A histidine on a loop, with hydrophobic side chains nearby, was the most distinctive residue of the binding site on the ascorbate-specific PTS system EIIA component from Cetobacterium. The binder was a nanobody (VHH). All structures and all verdicts on binding came from computational prediction, and none was measured.

Target sequence (possibly a single domain): MCSLYNYSILKKNKRADIMKSILKDNIHVLERVEDWKDAVRKSGKILLENQSIEERYIEAAIKNIEKLGNYVVITDNVAMPHARPEDGVNQTALSLLLIKDGVDFLGENVNLVFMLASKDNSSHIEVIRKLSQLVDDEEIVEKMSFAKNKEEILNYL

Starting nanobody: QVQLQESGGGLVQAGGSLTLSCAVSGLRINRLVVGWFRQAPGKEREFVAAILVFFGITYYTDSVKGRFTISRDNAKNTVFLQMNSLKPEDTAVYYCAAERLSDYTGSLAETAYAYWGQGTQVTVSS

Computed backbone of the complex, before any changes:
């Protein structure tokens, strides 16, 4: 077992590798989308195409936003639409859609849309904690928002 | 900095209802886990309810299940505790507590929460 110092370093590196692994094939960059529903559908399409979710999961996420408002905007410029595991999650997955022009999410401008699917509540907490740590860094969020391509986004992870 | 302000406490007859509010400033509540704790006279402070605001996932201590409901209103940046079918045993000072999702350990214990309100008294008369 590494010392407490070395264990902390190894644990940090393991989390970074996991986020890159989860996102590496699931990042799309677009100039613009029609509206916030289009943003949710396009971010969800990434996960639908690799069969991580079913189409009804995307519609459940939209329905949640219509019902509850823009609760999915977690910090400036970042939204994370999601639904429940029973709404059609086949495996835990995360996608990122960068919208260079941004989109109005019910009164807030959003450039980064993370579609989160968790197969159970424990995976749910772990993934949201890691993503929350990432988006708490305002400098990283800004750099990702101005990224030119997915390779630049991956370098910030 | 994150600040919590409770309101809605008071005196109520057994069987009655009361709604507590926890208004939050300094951070969006969807970035928080928010909990309610209570301390009756002569007892240790105990967990009542919590919400992972972002997902709407809730937890309750057994003695309040079915009677209390924790909820949120993101537009008001406020968490609520709806207390129905109140009993004299519910008499306590109720505290709102919070922790950032990025720092949250998964524990419901009071030591998992970095931010605390000052408390609001709830008194249930028989």
């Amino acid at each position: 077992m590494c010392s407490l110092y070395n264990y902390s370093i190894l644990k940090k590196n393991k989390r970074a590798d996991i986020m890159k692994s989860i996102l590496k094939d699931n990042i799309h960059v677009l100039e613009r989308v029609e509206d916030w529903k289009d943003a949710v559908r396009k971010s969800g399409k990434i996960l639908l195409e690799n069969q991580s979710i079913e189409e009804r999961y995307i519609e459940a996420a939209i329905k949640n936003i219509e019902k509850l408002g823009n609760y999915v905007v977690i910090t400036d410029n970042v939204a994370m639409p999601h639904a429940r595991p029973e709404d059609g999650v086949n495996q835990t997955a995360l996608s990122l859609l960068l919208i260079k022009d941004g989109v109005d999410f019910l009164g807030e401008n959003v450039n980064l849309v993370f579609m989160l699917a968790s197969k159970d509540n424990s995976s749910h907490i772990e993934v949201i904690r890691k993503l929350s740590q990432l988006v708490d860094d305002e400098e990283i969020v800004e750099k990702m928002s101005f990224a030119k391509n997915k390779e630049e986004i991956l370098n910030y992870l | 900095q994150v600040q919590l302000q409770e309101s809605g406490g008071g005196l109520v007859q057994a069987g009655g209802s009361l709604t507590l509010s926890c208004a939050v400033s300094g951070l969006r509540i969807n970035r928080l886990v928010v909990g309610w704790f209570r301390q009756a006279p002569g007892k240790e402070r105990e967990f009542v309810a919590a919400i992972l605001v972002f997902f709407g996932i809730t937890y309750y201590t057994d003695s309040v299940k079915g009677r209390f409901t924790i909820s949120r209103d993101n537009a008001k940046n406020t968490v609520f505790l709806q207390m129905n079918s109140l009993k004299p045993e519910d008499t306590a000072v109720y505290y709102c507590a919070a922790e950032r999702l990025s720092d949250y350990t998964g524990s419901l214990a009071e030591t998992a929460y970095a931010y605390w309100g000052q408390g609001t008294q709830v008194t249930v008369s028989s």

Residues were numbered sequentially along each chain, without an antibody numbering scheme, and all changes were in the nanobody. In the starting design, CDR2 lay against the target's histidine, His82. CDR1 met the target loop from Tyr71 to Asp76, and CDR3 met the helical stretch from Ile128 to Asp136. Each mutant was built from, and compared with, the current lead, initially this design.

L101S, in CDR3, ranked about the same and was not kept. Serine touched target Ile128 as leucine had, and the nanobody's Tyr104 gained contact with target Ile125. A large hydrophobic side chain seemed dispensable here.

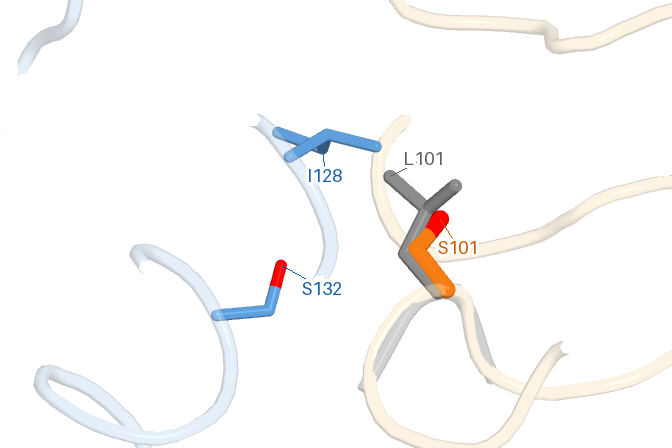
L101S beside target Ile128 and Ser132, with the old side chain in gray, the new one in orange and target residues in blue. Throughout, dashed lines are the polar contacts of just the one model drawn; the discussion ignores those that don't recur across predictions.

F55G, in CDR2, left the modelled interaction essentially unchanged and was set aside. Phenylalanine had rested against target His82, Leu116, His124 and Ile128, whereas glycine only grazed the histidines. The nanobody's Asn30 picked up target Ile74, but the contacts did not explain why losing the ring cost so little.

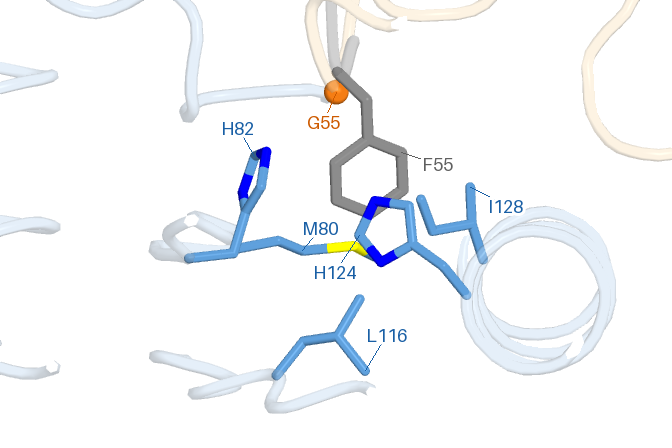
F55G with target Met80, His82, Leu116, His124 and Ile128.

With N30M and R31E in CDR1, the mutant ranked far worse. Asn30 had hydrogen-bonded to the target backbone at Tyr71 and Val73, while Arg31 had lain against target Ile74 and formed a salt bridge with Asp136. The mutant could not be placed reliably. Methionine lacks asparagine's amide and glutamate could repel Asp136, so either change may have been responsible.

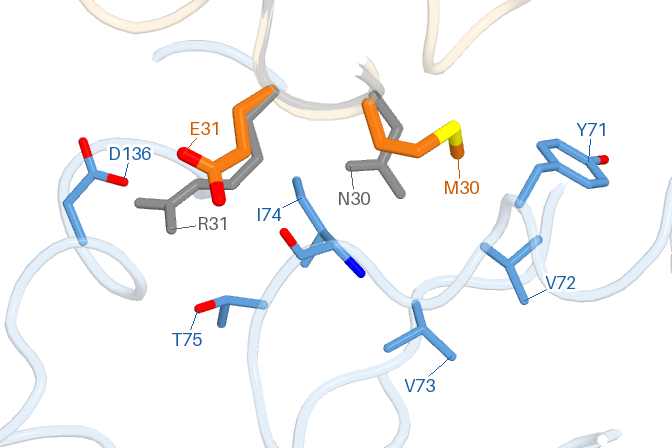
N30M and R31E, laid onto the earlier design's pose, near target Tyr71, Val73, Ile74 and Asp136.

F55H with S102Q, in CDR3, weakened the modelled interaction. His55 retained only target His124 among the ring's former partners, and the nanobody's Ile57 lost contact with that residue. Gln102 still hydrogen-bonded to target Asp136, but gave up serine's contact with Ser132 and its backbone hydrogen bond to Gln133. The two effects could not be separated.

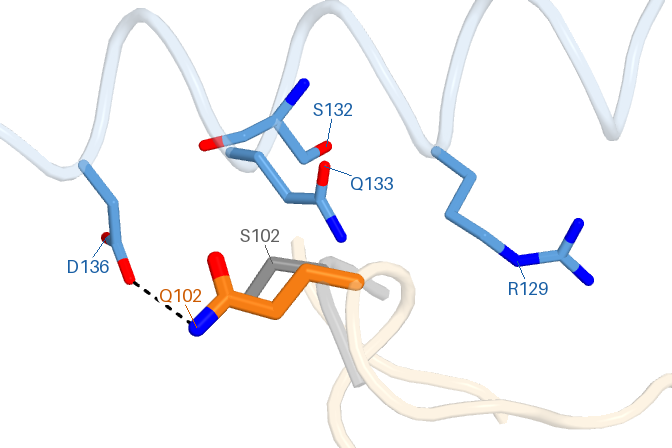
S102Q with target Arg129, Ser132, Gln133 and Asp136.

S102G ranked level with the current lead, which stayed in place. Glycine kept the backbone hydrogen bond to target Gln133 while losing the packing and the bond to Asp136, and the nanobody's Asn30 lost its bond to target Val73. The serine hydroxyl apparently contributed little.

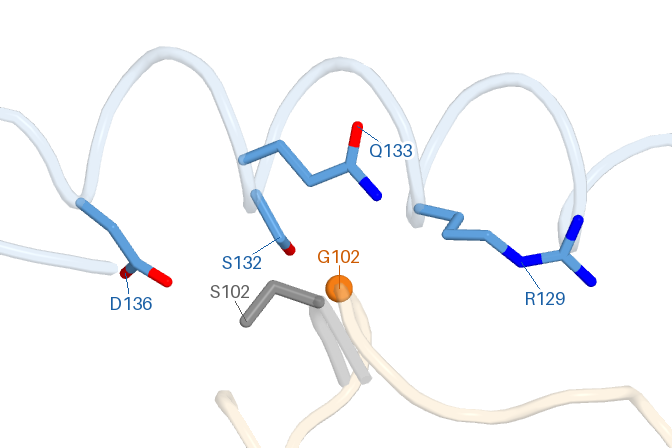
S102G with target Arg129, Ser132, Gln133 and Asp136.

F54L, in CDR2, made the modelled interaction much stronger and became the current lead. Leucine preserved the contacts with target Ile74 and His82, including the backbone hydrogen bond to the latter, and exchanged Val72 and Met80 for Tyr71. The nanobody's Asn30 gained target Ile74, while Ile57 lost target His124. A smaller, branched side chain may have fitted these loops better than a rigid ring, though the contacts alone hardly accounted for so large a gain.

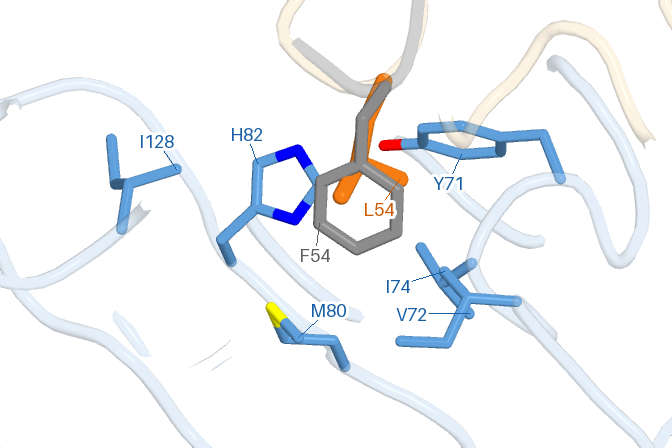
F54L among target Tyr71, Val72, Ile74, Met80 and His82.

The mutant carrying F55Y and S102L ranked far worse. Phe55 had contacted target His82, Leu116 and Ile128, and Ser102 had hydrogen-bonded to target Gln133 and Asp136, but no dependable binding position emerged for the mutant. A hydroxyl in a largely hydrophobic patch and a bulky leucine beside polar helix residues were both plausible causes.

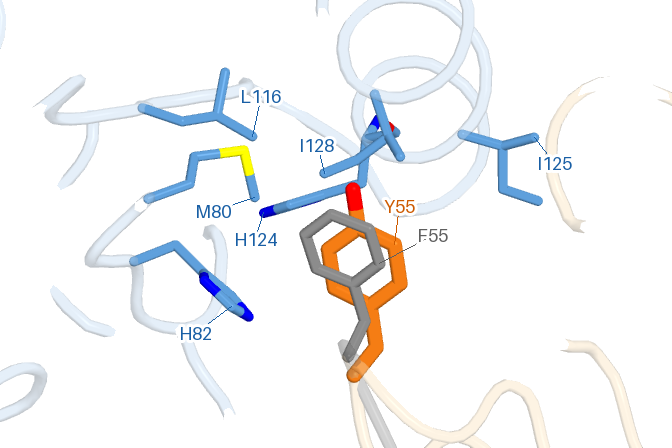
F55Y with target Met80, His82, Leu116, His124 and Ile128.

L52S in CDR2 and E99I in CDR3 together ranked better, and both were carried into the current lead. Neither position touched the target consistently, before or after. However, the nanobody's Arg31 gained hydrogen bonds to the target backbone at Ile74 and Ser132, and Leu54 reached target Met80. The benefit was probably indirect, perhaps through the shape of the binding loops, and could not be assigned to either change.

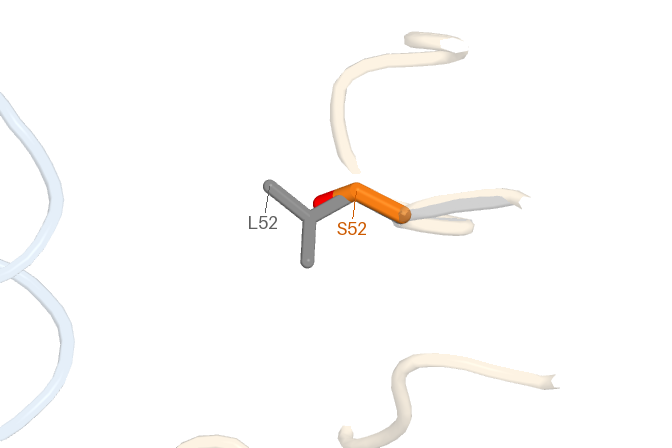
L52S, with no target residue close enough to be drawn.

The modelled interaction became weaker with N30Y. Tyrosine leaned against target Tyr71 but lost asparagine's hydrogen bonds to the backbone of Tyr71 and Val73, along with the Ile74 contact. The nanobody's Arg28 also lost its hold on target Val73 and Thr75 and its salt bridge to Asp76. A small amide seemed to seat CDR1 on this loop in a way that the ring could not.

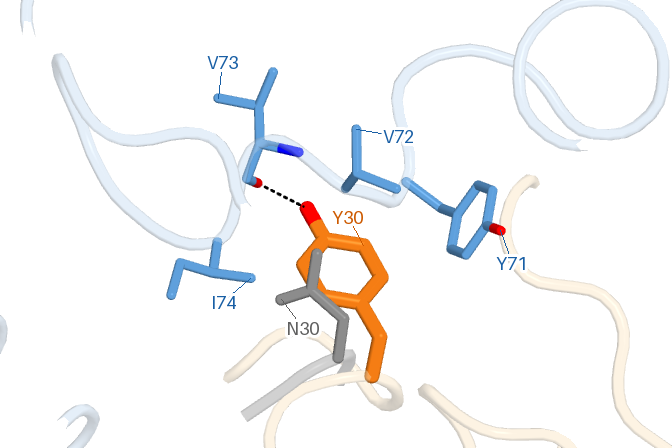
N30Y beside target Tyr71, Val72, Val73 and Ile74.

Y104R and G106R, both in CDR3, produced a far weaker modelled interaction. Arg104 stayed against target Ile125 but lacked tyrosine's backbone hydrogen bond to Arg129. Gly106 had only brushed Ile125, and its replacement bonded to the target backbone at Ser122. Elsewhere, the nanobody's Arg31 lost its bond to target Ser132, and Phe55 lost target Met80 and His124. Added bulk and positive charge near the target's Arg129 may have shifted the nanobody.

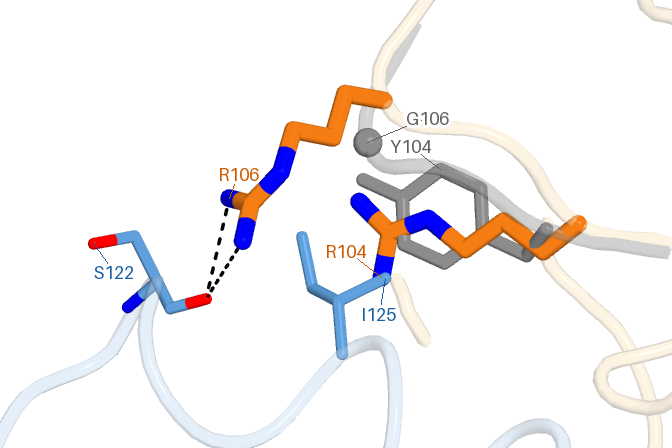
Y104R and G106R near target Ser122 and Ile125.

S52L with S107N, in CDR3, made no appreciable difference to the ranking and was not adopted. The restored leucine grazed target His124, and position 107 remained without a consistent contact. This suggested that E99I had mattered more than L52S in the earlier gain, although the accompanying S107N left that uncertain.

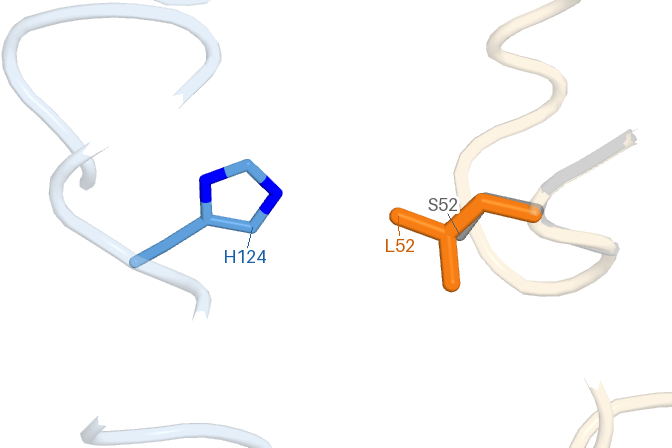
S52L near target His124.

Y104R alone ranked worse. Arginine maintained both the contact with target Ile125 and the backbone hydrogen bond to Arg129, yet the nanobody lost the bond from Arg31 to target Ser132 and the salt bridge from Arg100 to target Asp136. The decline was smaller than with G106R included, implying that the latter had added a penalty of its own.

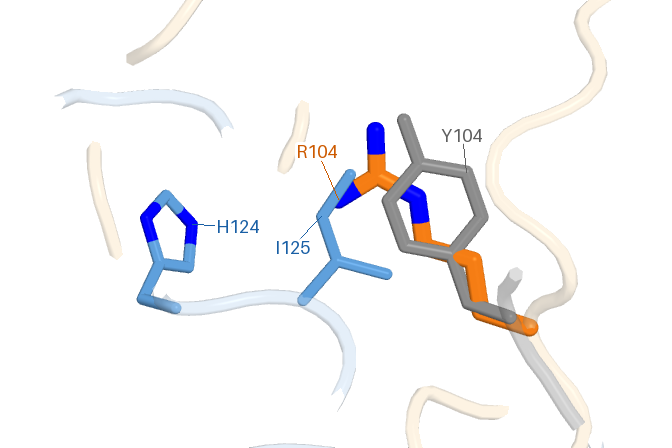
Y104R with target His124 and Ile125.

Y104M also weakened the modelled interaction. Methionine kept tyrosine's contacts and additionally reached target Ile128, but the nanobody's Arg31 again lost target Ser132, and Phe55 lost target Met80. Since charged and neutral replacements both fell short, tyrosine's ring may have helped to position the wider interface.

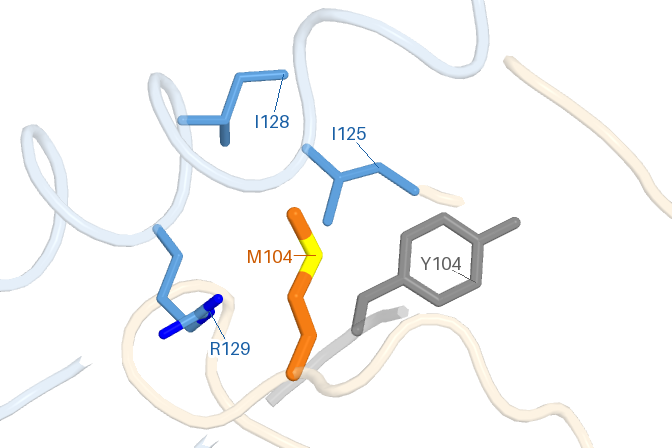
Y104M with target Ile125, Ile128 and Arg129.

Combining F55Y with S102K gave a mutant that ranked worse. Tyr55 kept target His82 and His124 but lost the hydrophobic Met80, Leu116 and Ile128. Lys102 retained the contacts with target Ser132 and Gln133 but lost the hydrogen bond to Asp136 and formed no salt bridge in its place. Glycine had been tolerated at each position in the starting design, so poor accommodation of the new side chains seemed likelier than lost contacts alone. Neither change was isolated.

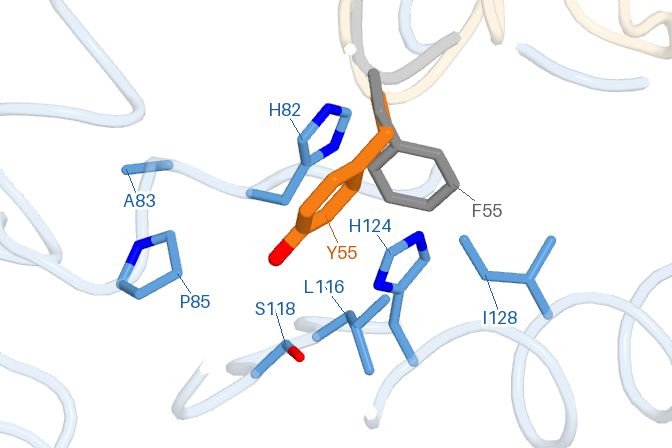
F55Y with target His82, Leu116, Ser118, His124 and Ile128.

I57V, in CDR2, with G106H ranked far worse. Valine gave up isoleucine's contact with target Asn121, while His106 pressed against target Ile125. The nanobody's Arg31, Phe55 and Arg100 lost their links to target Ser132, His124 and Asp136, respectively. As with G106R, a large side chain may have disturbed a loop that needed glycine's size or flexibility, but I57V could also have contributed.

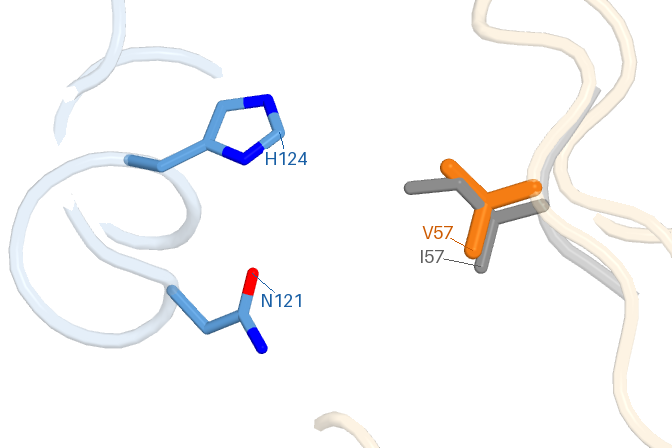
I57V near target Asn121 and His124.

The best design overall carried L52S, F54L and E99I. It ranked far better than the starting nanobody, and its interface was predicted with confidence.

Final nanobody: QVQLQESGGGLVQAGGSLTLSCAVSGLRINRLVVGWFRQAPGKEREFVAAISVLFGITYYTDSVKGRFTISRDNAKNTVFLQMNSLKPEDTAVYYCAAIRLSDYTGSLAETAYAYWGQGTQVTVSS

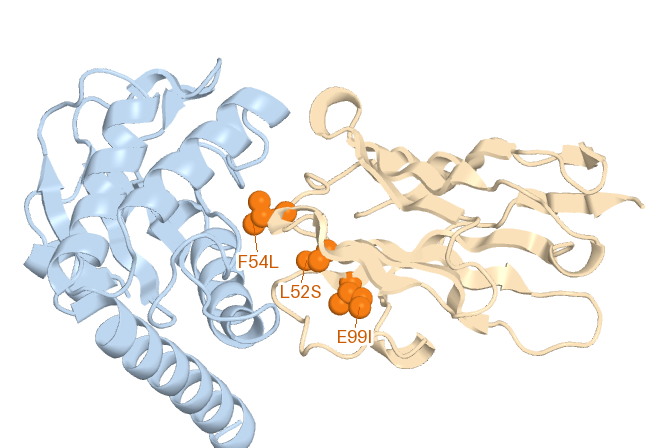
The final complex, with the target in pale blue, the nanobody in pale orange and the side chains that differ from the start as orange spheres.

Overall, the predictions favored leucine over phenylalanine at nanobody position 54, against target Tyr71, Ile74, Met80 and His82. In CDR1, they favored a small amide at 30 for the target loop's backbone, and the best design retained arginines at 28, 31 and 100 opposite the target's acidic Asp76, Glu108 and Asp136. Along the target helix, they favored tyrosine at 104 beside Ile125, a small residue at 102 and glycine at 106. Phenylalanine at 55 covered the patch around target Leu116 and Ile128, although neither it nor Leu101 appeared essential in the starting design. Ser52 and Ile99 helped as a pair without steady target contact.

The predictions argued against tyrosine at 30 and against arginine or methionine at 104. With less certainty, because these changes came in pairs, they also disfavored methionine at 30, an acid at 31, polar rings at 55, valine at 57 and bulky side chains at 102 or 106.